# Designing an antibody Fv against a putative quinol monooxygenase

The target is a putative quinol monooxygenase from *Sessilibacter corallicola*.

Target sequence: MSFVVISHVKYPAELAEKIQQAGQDLVPVIRAQPGIISFNFHKGNDENCTMMYWECESDQAYAACFQAPEWLSIMEANKALFASEGVEFAQSTYTKLA

Starting Fv, numbered sequentially along each chain: VH: EVQLQQSGAELVKPGASVKLSCKASGYTFTDYSMHWVKQRPGRGLEWIGRIKIEKGIIKYNLKFKSKATLTVDKPSSTAYMQLSSLTSEDSAVYYCARYDDEESYAFDYWGQGTTLTVSS VL: QAVVTQESALTTSPGETVTLTCRSSTGVVIEVHFPNWVQEKPRHLFTGLIGGNGKPIPGVPARFSGSLIGNKAALTITGAQTEDEAIYFCALRYNHPYVFGGGTKLTVL

Folding the sequences together gives this model.
Amino acid sequence: MSFVVISHVKYPAELAEKIQQAGQDLVPVIRAQPGIISFNFHKGNDENCTMMYWECESDQAYAACFQAPEWLSIMEANKALFASEGVEFAQSTYTKLA
Amino acid sequence: EVQLQQSGAELVKPGASVKLSCKASGYTFTDYSMHWVKQRPGRGLEWIGRIKIEKGIIKYNLKFKSKATLTVDKPSSTAYMQLSSLTSEDSAVYYCARYDDEESYAFDYWGQGTTLTVSS
Amino acid sequence: QAVVTQESALTTSPGETVTLTCRSSTGVVIEVHFPNWVQEKPRHLFTGLIGGNGKPIPGVPARFSGSLIGNKAALTITGAQTEDEAIYFCALRYNHPYVFGGGTKLTVL
């Protein structure tokens, strides 16, 4: 059974473009990692947020993405953005049943 | 030479309020955040809240939102935390800690702690 | 609510390399948790070691380093010294409040 992660980034309206762009930059990096079945990046319709849907072969495959050089480079370039007031990160994990 | 000097130990009765102070020196007070942390024996450390000094932007741990009030006096470079409606659960050591929101994202300097004892 | 878990105690010897870990109940520890490492010595002496940028705070001895290893944050002491005997806390940032781990008591014998 595959390992699923749903994560969210909430942000103030003035940071929307930068937060969405950082996520867009990560899409091809994440999709290229071993053991990532799918990754989908979403914009909230009713709130200033993005939602990330991950389907991975395992929790180890998910964790390994965060050690990839390209991930580290993009995250370092955006660290101040993610530290900004009003920016919030959350994640939850699931086992895919169907 | 960054220093955070906290006020002395407090012995108070249940139901009272207390205002703890944290005087900063050796740096530009308004360039940093001040965070407050509670320590009880065997209970580890609990984050209470913080104030970004320059613009006065405050966040509280929801657990402490009705208990703690954070303020600052910029001219004296002093941060305050008031604790209200005291109970024995508020007996603890309370720390202020400086936080760098721009470069290190770190609790880099800590005060010496203030011991609060709430007893009837 | 999130729980941050650390080893309760570790023992090392002078000159050895020791690694302390910091695990999140919500999943993998990543950069947006801004992991912090703080040292507590006797008489409530707290000092910051590693900030959320993953780098030692200025003035921290070079033997202390922070990293993300597997699904955890880690503090490595390369060449431990007797004065490193202390309690080490990690803190992870969630939705603005930080959550501290229970602390690791490091004994250097």

All structures and effects on binding here are computed, not measured.

## Design 1

VL Val32, in CDR-L1, rests against target Phe82 and Phe89. Is there any benefit from VL p.Val32Pro?

None: it is a predicted liability. Proline keeps Phe89 but trades Phe82 for target Met75, and its rigid ring may fit this spot poorly.

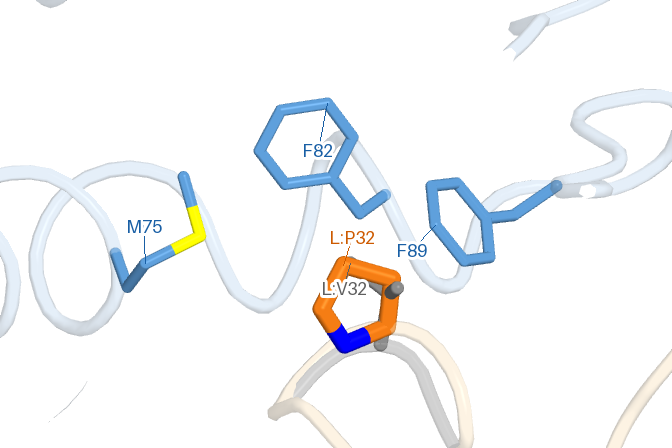
VL p.Val32Pro with target Met75, Phe82 and Phe89; close-ups show old side chains gray, new ones orange and target residues blue. Throughout, dashed lines are the polar contacts of just the one model drawn; the text goes by what most predictions agree on, which may be fewer bonds.

## Design 2

What does VL p.Val32Phe do beside those same two phenylalanines?

It leaves predicted binding about unchanged. The ring keeps both and adds target Trp71 and Met75. VL Arg93 loses its packing against target Ala83, perhaps offsetting the gain.

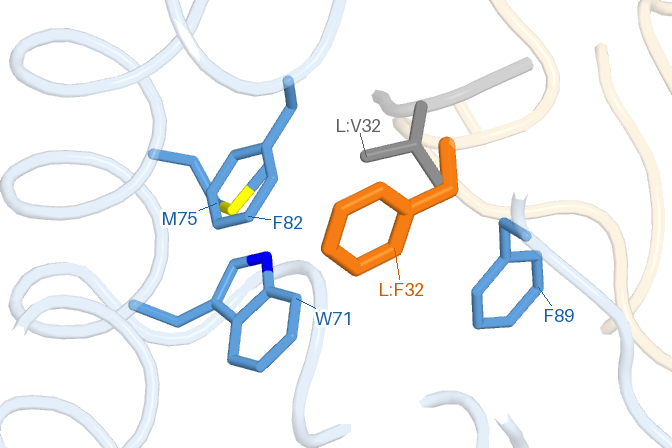
VL p.Val32Phe with target Trp71, Met75, Phe82 and Phe89.

## Design 3

VL Phe34, also in CDR-L1, lies against target helix residues Lys79, Phe82 and Ala83. Does VL p.Phe34Ile loosen the hold?

Yes, the modelled hold is reduced. Isoleucine reaches only Ala83, probably being too short to span this surface.

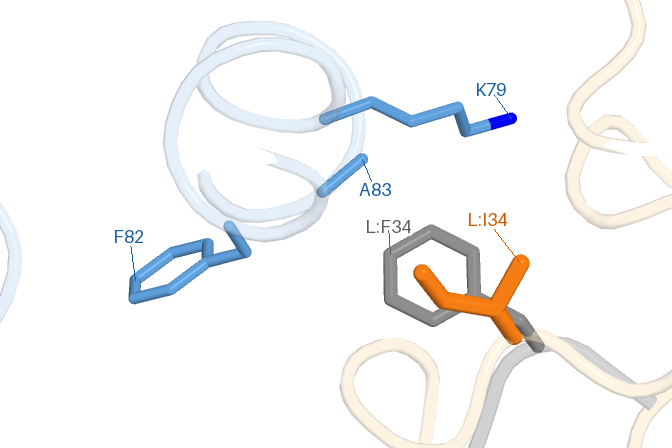
VL p.Phe34Ile with target Lys79, Phe82 and Ala83.

## Design 4

VL His96, in CDR-L3, touches target Glu88. Does VL p.His96Gln bind more tightly?

No, predicted binding is essentially unchanged. Glutamine makes no lasting contact, so the histidine's packing seems dispensable here.

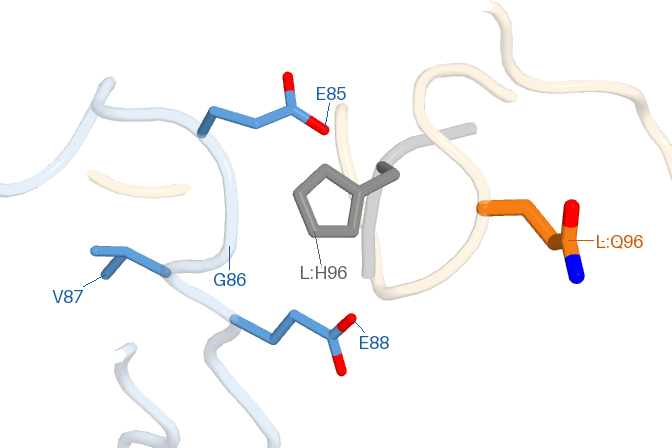
VL p.His96Gln with target Glu85, Gly86, Val87 and Glu88.

## Design 5

VH Lys52 forms a salt bridge with target Glu85, and VH Tyr105 lies on target Lys79 and Ala83. VL Val32 meets the two phenylalanines, while VL Gly54 has no stable contact. Should VH p.Lys52Arg/p.Tyr105Trp with VL p.Val32Phe/p.Gly54Asn bind worse?

No, it is predicted to bind better, and all four mutations carry forward. Arg52 keeps the bridge, Trp105 adds target Ala80, Phe32 adds target Met75, and Asn54 makes no lasting contact. VL Asn95 gains a hydrogen bond to the backbone of target Phe89, while VL Phe34 leaves target Phe82. Larger rings may help, but no single mutation can take the credit.

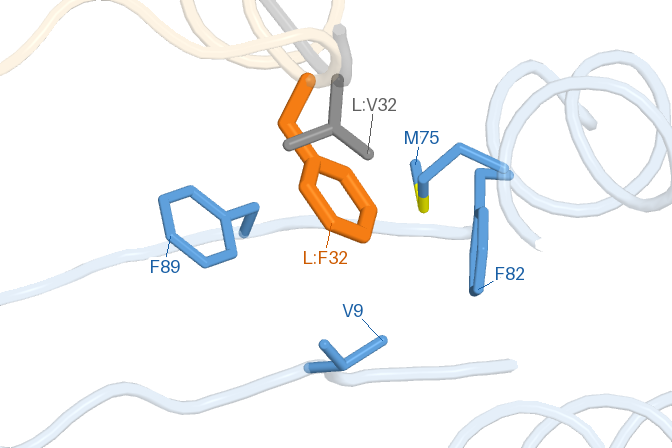
VL p.Val32Phe with target Val9, Met75, Phe82 and Phe89.

## Design 6

VL Phe32 contacts target Met75, Phe82 and Phe89, and VL Phe34 contacts target Lys79 and Ala83. VL Thr26 grazes target Gln91, as VL Arg93 does Phe82 and Ala83. Would ordering VL p.Thr26Arg/p.Phe32Asp/p.Phe34Leu/p.Arg93Asn give us a better binder?

No, a far worse one by prediction, with no reliable placement on the target. Putting a charge into a hydrophobic patch is a plausible cause, though the mutations cannot be separated.

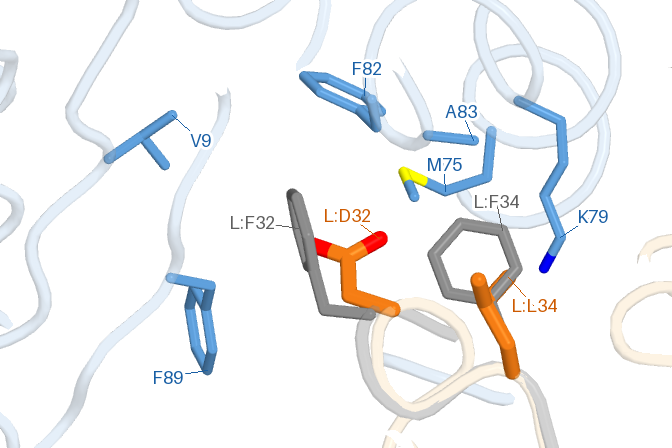
VL p.Phe32Asp/p.Phe34Leu, overlaid on the earlier pose, with target Val9, Met75, Lys79, Phe82, Ala83 and Phe89.

## Design 7

With VL Phe34 still on target Lys79 and Ala83, is anything gained from VL p.Phe34Tyr?

No, predicted binding weakens. Tyrosine keeps both contacts and adds hydrogen bonds to both residues' backbones. These may not repay the cost of taking its hydroxyl out of water.

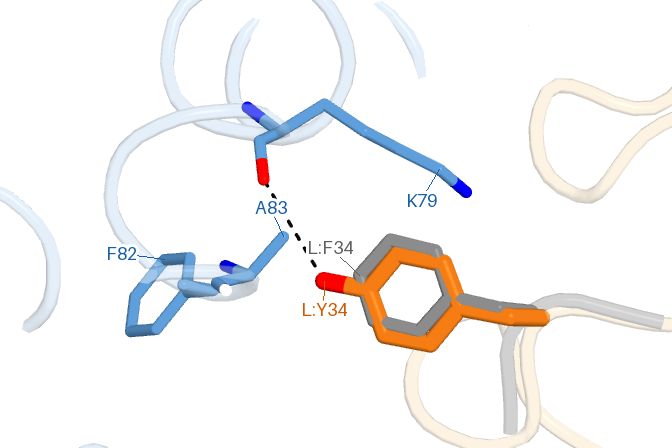
VL p.Phe34Tyr with target Lys79, Phe82 and Ala83.

## Design 8

VL Val28, in CDR-L1, sits against target helix residues Tyr62, Ala63 and Phe66. How does VL p.Val28Pro affect binding?

It enhances predicted binding and joins the best design so far. Proline keeps Tyr62, reaches target Thr93 and makes a backbone hydrogen bond to target Gln91. VL Phe32 gains target Val9, and framework VL Asn71 engages target Asp59 and Ala63. Proline may steady the loop in a useful shape.

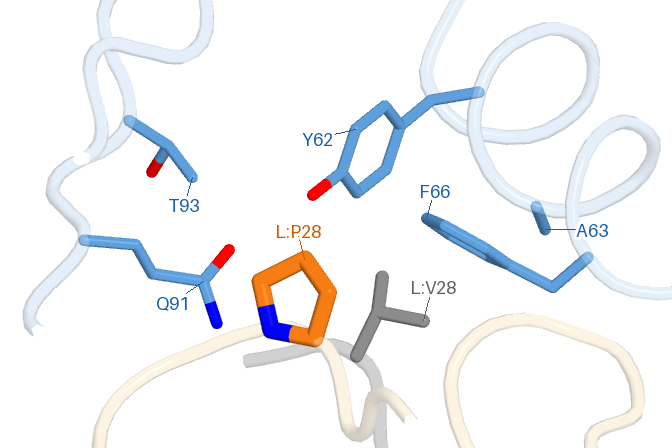
VL p.Val28Pro with target Tyr62, Ala63, Phe66, Gln91 and Thr93.

## Design 9

VL Glu31 hydrogen-bonds to target Trp71 and lies against Trp71, Met75 and Lys79. Might VL p.Glu31Phe reduce the hold?

Yes, the computed hold weakens. Phenylalanine keeps the packing but loses the hydrogen bond, and neighboring VL Pro28 and Phe32 lose contacts too. An acid probably suits the tryptophan's NH and the lysine's charge better.

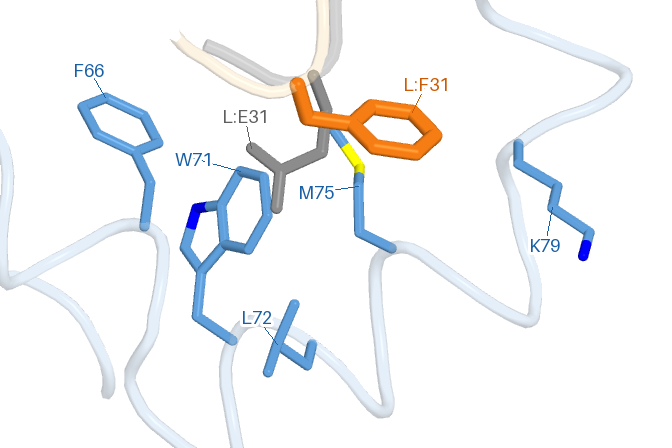
VL p.Glu31Phe with target Phe66, Trp71, Leu72, Met75 and Lys79.

## Design 10

VL His96 now only brushes target Glu85. In this setting, does VL p.His96Gln bind more tightly than the best design so far?

No, predicted binding is weaker. Glutamine again makes no lasting contact, which does not explain the drop. A mutation tolerated in one background can be costly in another.

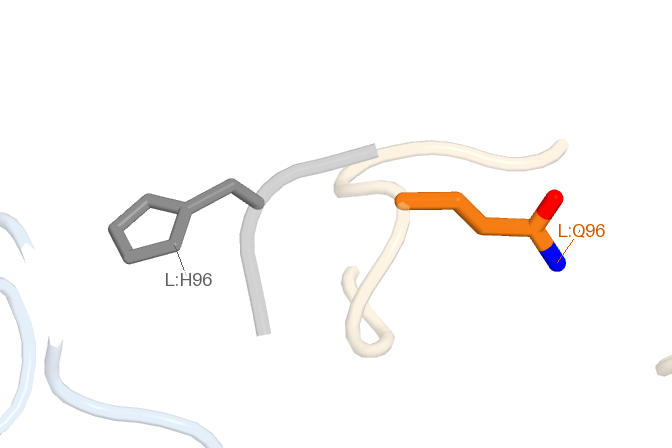
VL p.His96Gln, with the old binder overlaid on the new pose and no target residue near enough to draw.

## Design 11

VH Lys59 skims target Glu85, and VL Gly52 makes a backbone hydrogen bond to target Lys79. VL Phe32 contacts target Val9, Phe82 and Phe89, while VL Phe34 covers Lys79 and Ala83. Should we expect worse binding from VH p.Lys59Asp with VL p.Phe32Gly/p.Phe34Tyr/p.Gly52Ala?

Yes, far worse is predicted, and no dependable pose emerges. Removing the ring at 32 and placing an acid near Glu85 could both hurt, but neither is tested alone.

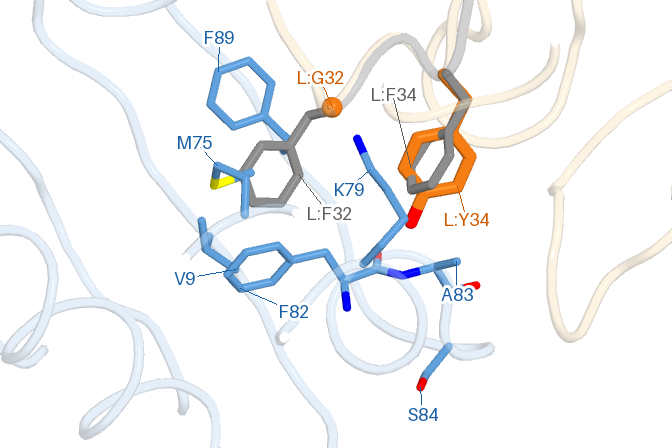
VL p.Phe32Gly/p.Phe34Tyr, overlaid on the earlier pose, with target Val9, Met75, Lys79, Phe82, Ala83, Ser84 and Phe89.

## Design 12

Consider VL Phe34 again, on target Lys79 and Ala83. Would choosing VL p.Phe34Trp give us a better binder?

No, the prediction is a worse one. Tryptophan adds target Phe82, but VL Gly52 loses its bond to Lys79 and other CDR-L1 contacts shift. With isoleucine and tyrosine also falling short, this site seems to suit phenylalanine's size and nonpolar ring.

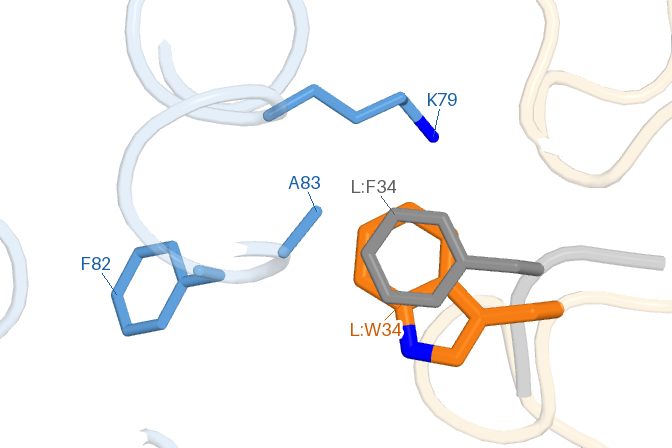
VL p.Phe34Trp with target Lys79, Phe82 and Ala83.

## Design 13

VL Ile30, in CDR-L1, touches target Phe66 and Phe89. Does VL p.Ile30Asn bring any benefit?

Yes, a predicted benefit, and it is carried forward. Asparagine touches the same two rings, so the contacts leave the gain unexplained.

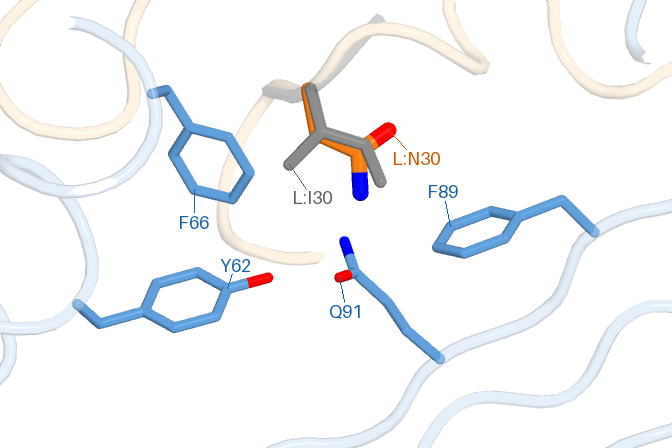
VL p.Ile30Asn with target Tyr62, Phe66, Phe89 and Gln91.

## Design 14

VL Asn95, in CDR-L3, lies against target Glu88 and hydrogen-bonds to the backbone of target Phe89. What does VL p.Asn95Asp do?

It greatly impairs predicted binding. Both contacts survive, but a negative charge now sits beside Glu88. Repulsion is the likely cause.

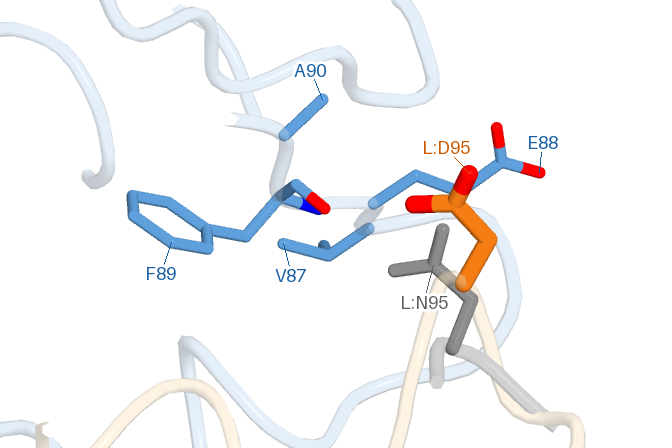
VL p.Asn95Asp with target Val87, Glu88, Phe89 and Ala90.

## Design 15

VH Arg52, in CDR-H2, leans on target Glu85 and forms a salt bridge with it. Does VH p.Arg52Lys weaken the hold?

No, the modelled hold is about the same, and arginine stays. Lysine loses the packing but keeps the bridge, suggesting either positive side chain serves.

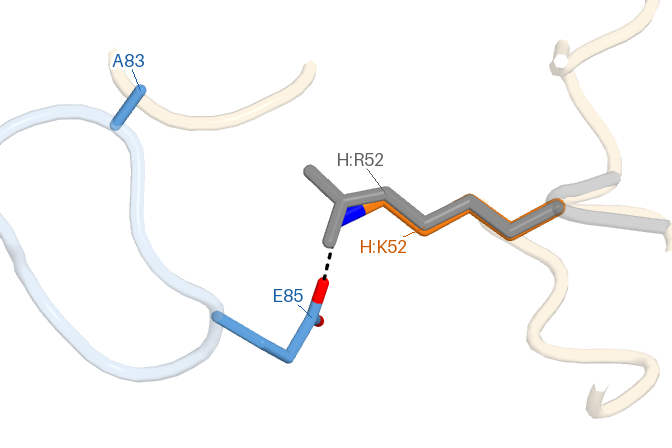
VH p.Arg52Lys with target Ala83 and Glu85.

## What does this target want?

Design 13 is the best overall, with a confidently modelled interface and far better predicted binding than the start. It carries VH p.Lys52Arg/p.Tyr105Trp and VL p.Val28Pro/p.Ile30Asn/p.Val32Phe/p.Gly54Asn.

Final sequence: VH: EVQLQQSGAELVKPGASVKLSCKASGYTFTDYSMHWVKQRPGRGLEWIGRIRIEKGIIKYNLKFKSKATLTVDKPSSTAYMQLSSLTSEDSAVYYCARYDDEESWAFDYWGQGTTLTVSS VL: QAVVTQESALTTSPGETVTLTCRSSTGPVNEFHFPNWVQEKPRHLFTGLIGGNNKPIPGVPARFSGSLIGNKAALTITGAQTEDEAIYFCALRYNHPYVFGGGTKLTVL

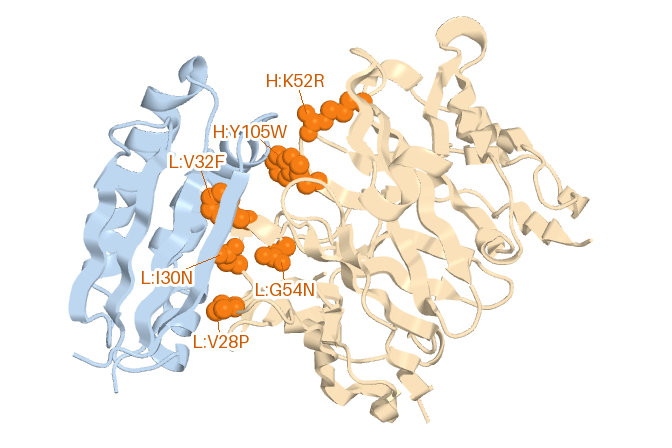
The final complex, with the target pale blue, the binder pale orange and side chains that differ from the start as orange spheres.

The predictions favor an interface carried largely by CDR-L1: VL Pro28 by target Tyr62, Asn30 by Phe66, and an acidic Glu31 at Trp71 and Lys79. They favor a hydrophobic side chain at VL 32, phenylalanine or valine, against target Phe82 and Phe89. VL Phe34 and an aromatic VH 105 cover target Lys79 and Ala83. Positive side chains at VH 50 and 52 meet target Glu85, while neutral VL Asn95 sits beside target Glu88.

They disfavor an acid at VL 95, proline at VL 32, phenylalanine at VL 31, glutamine at VL 96 in the later background, and every replacement tried for VL Phe34, even those that add contacts.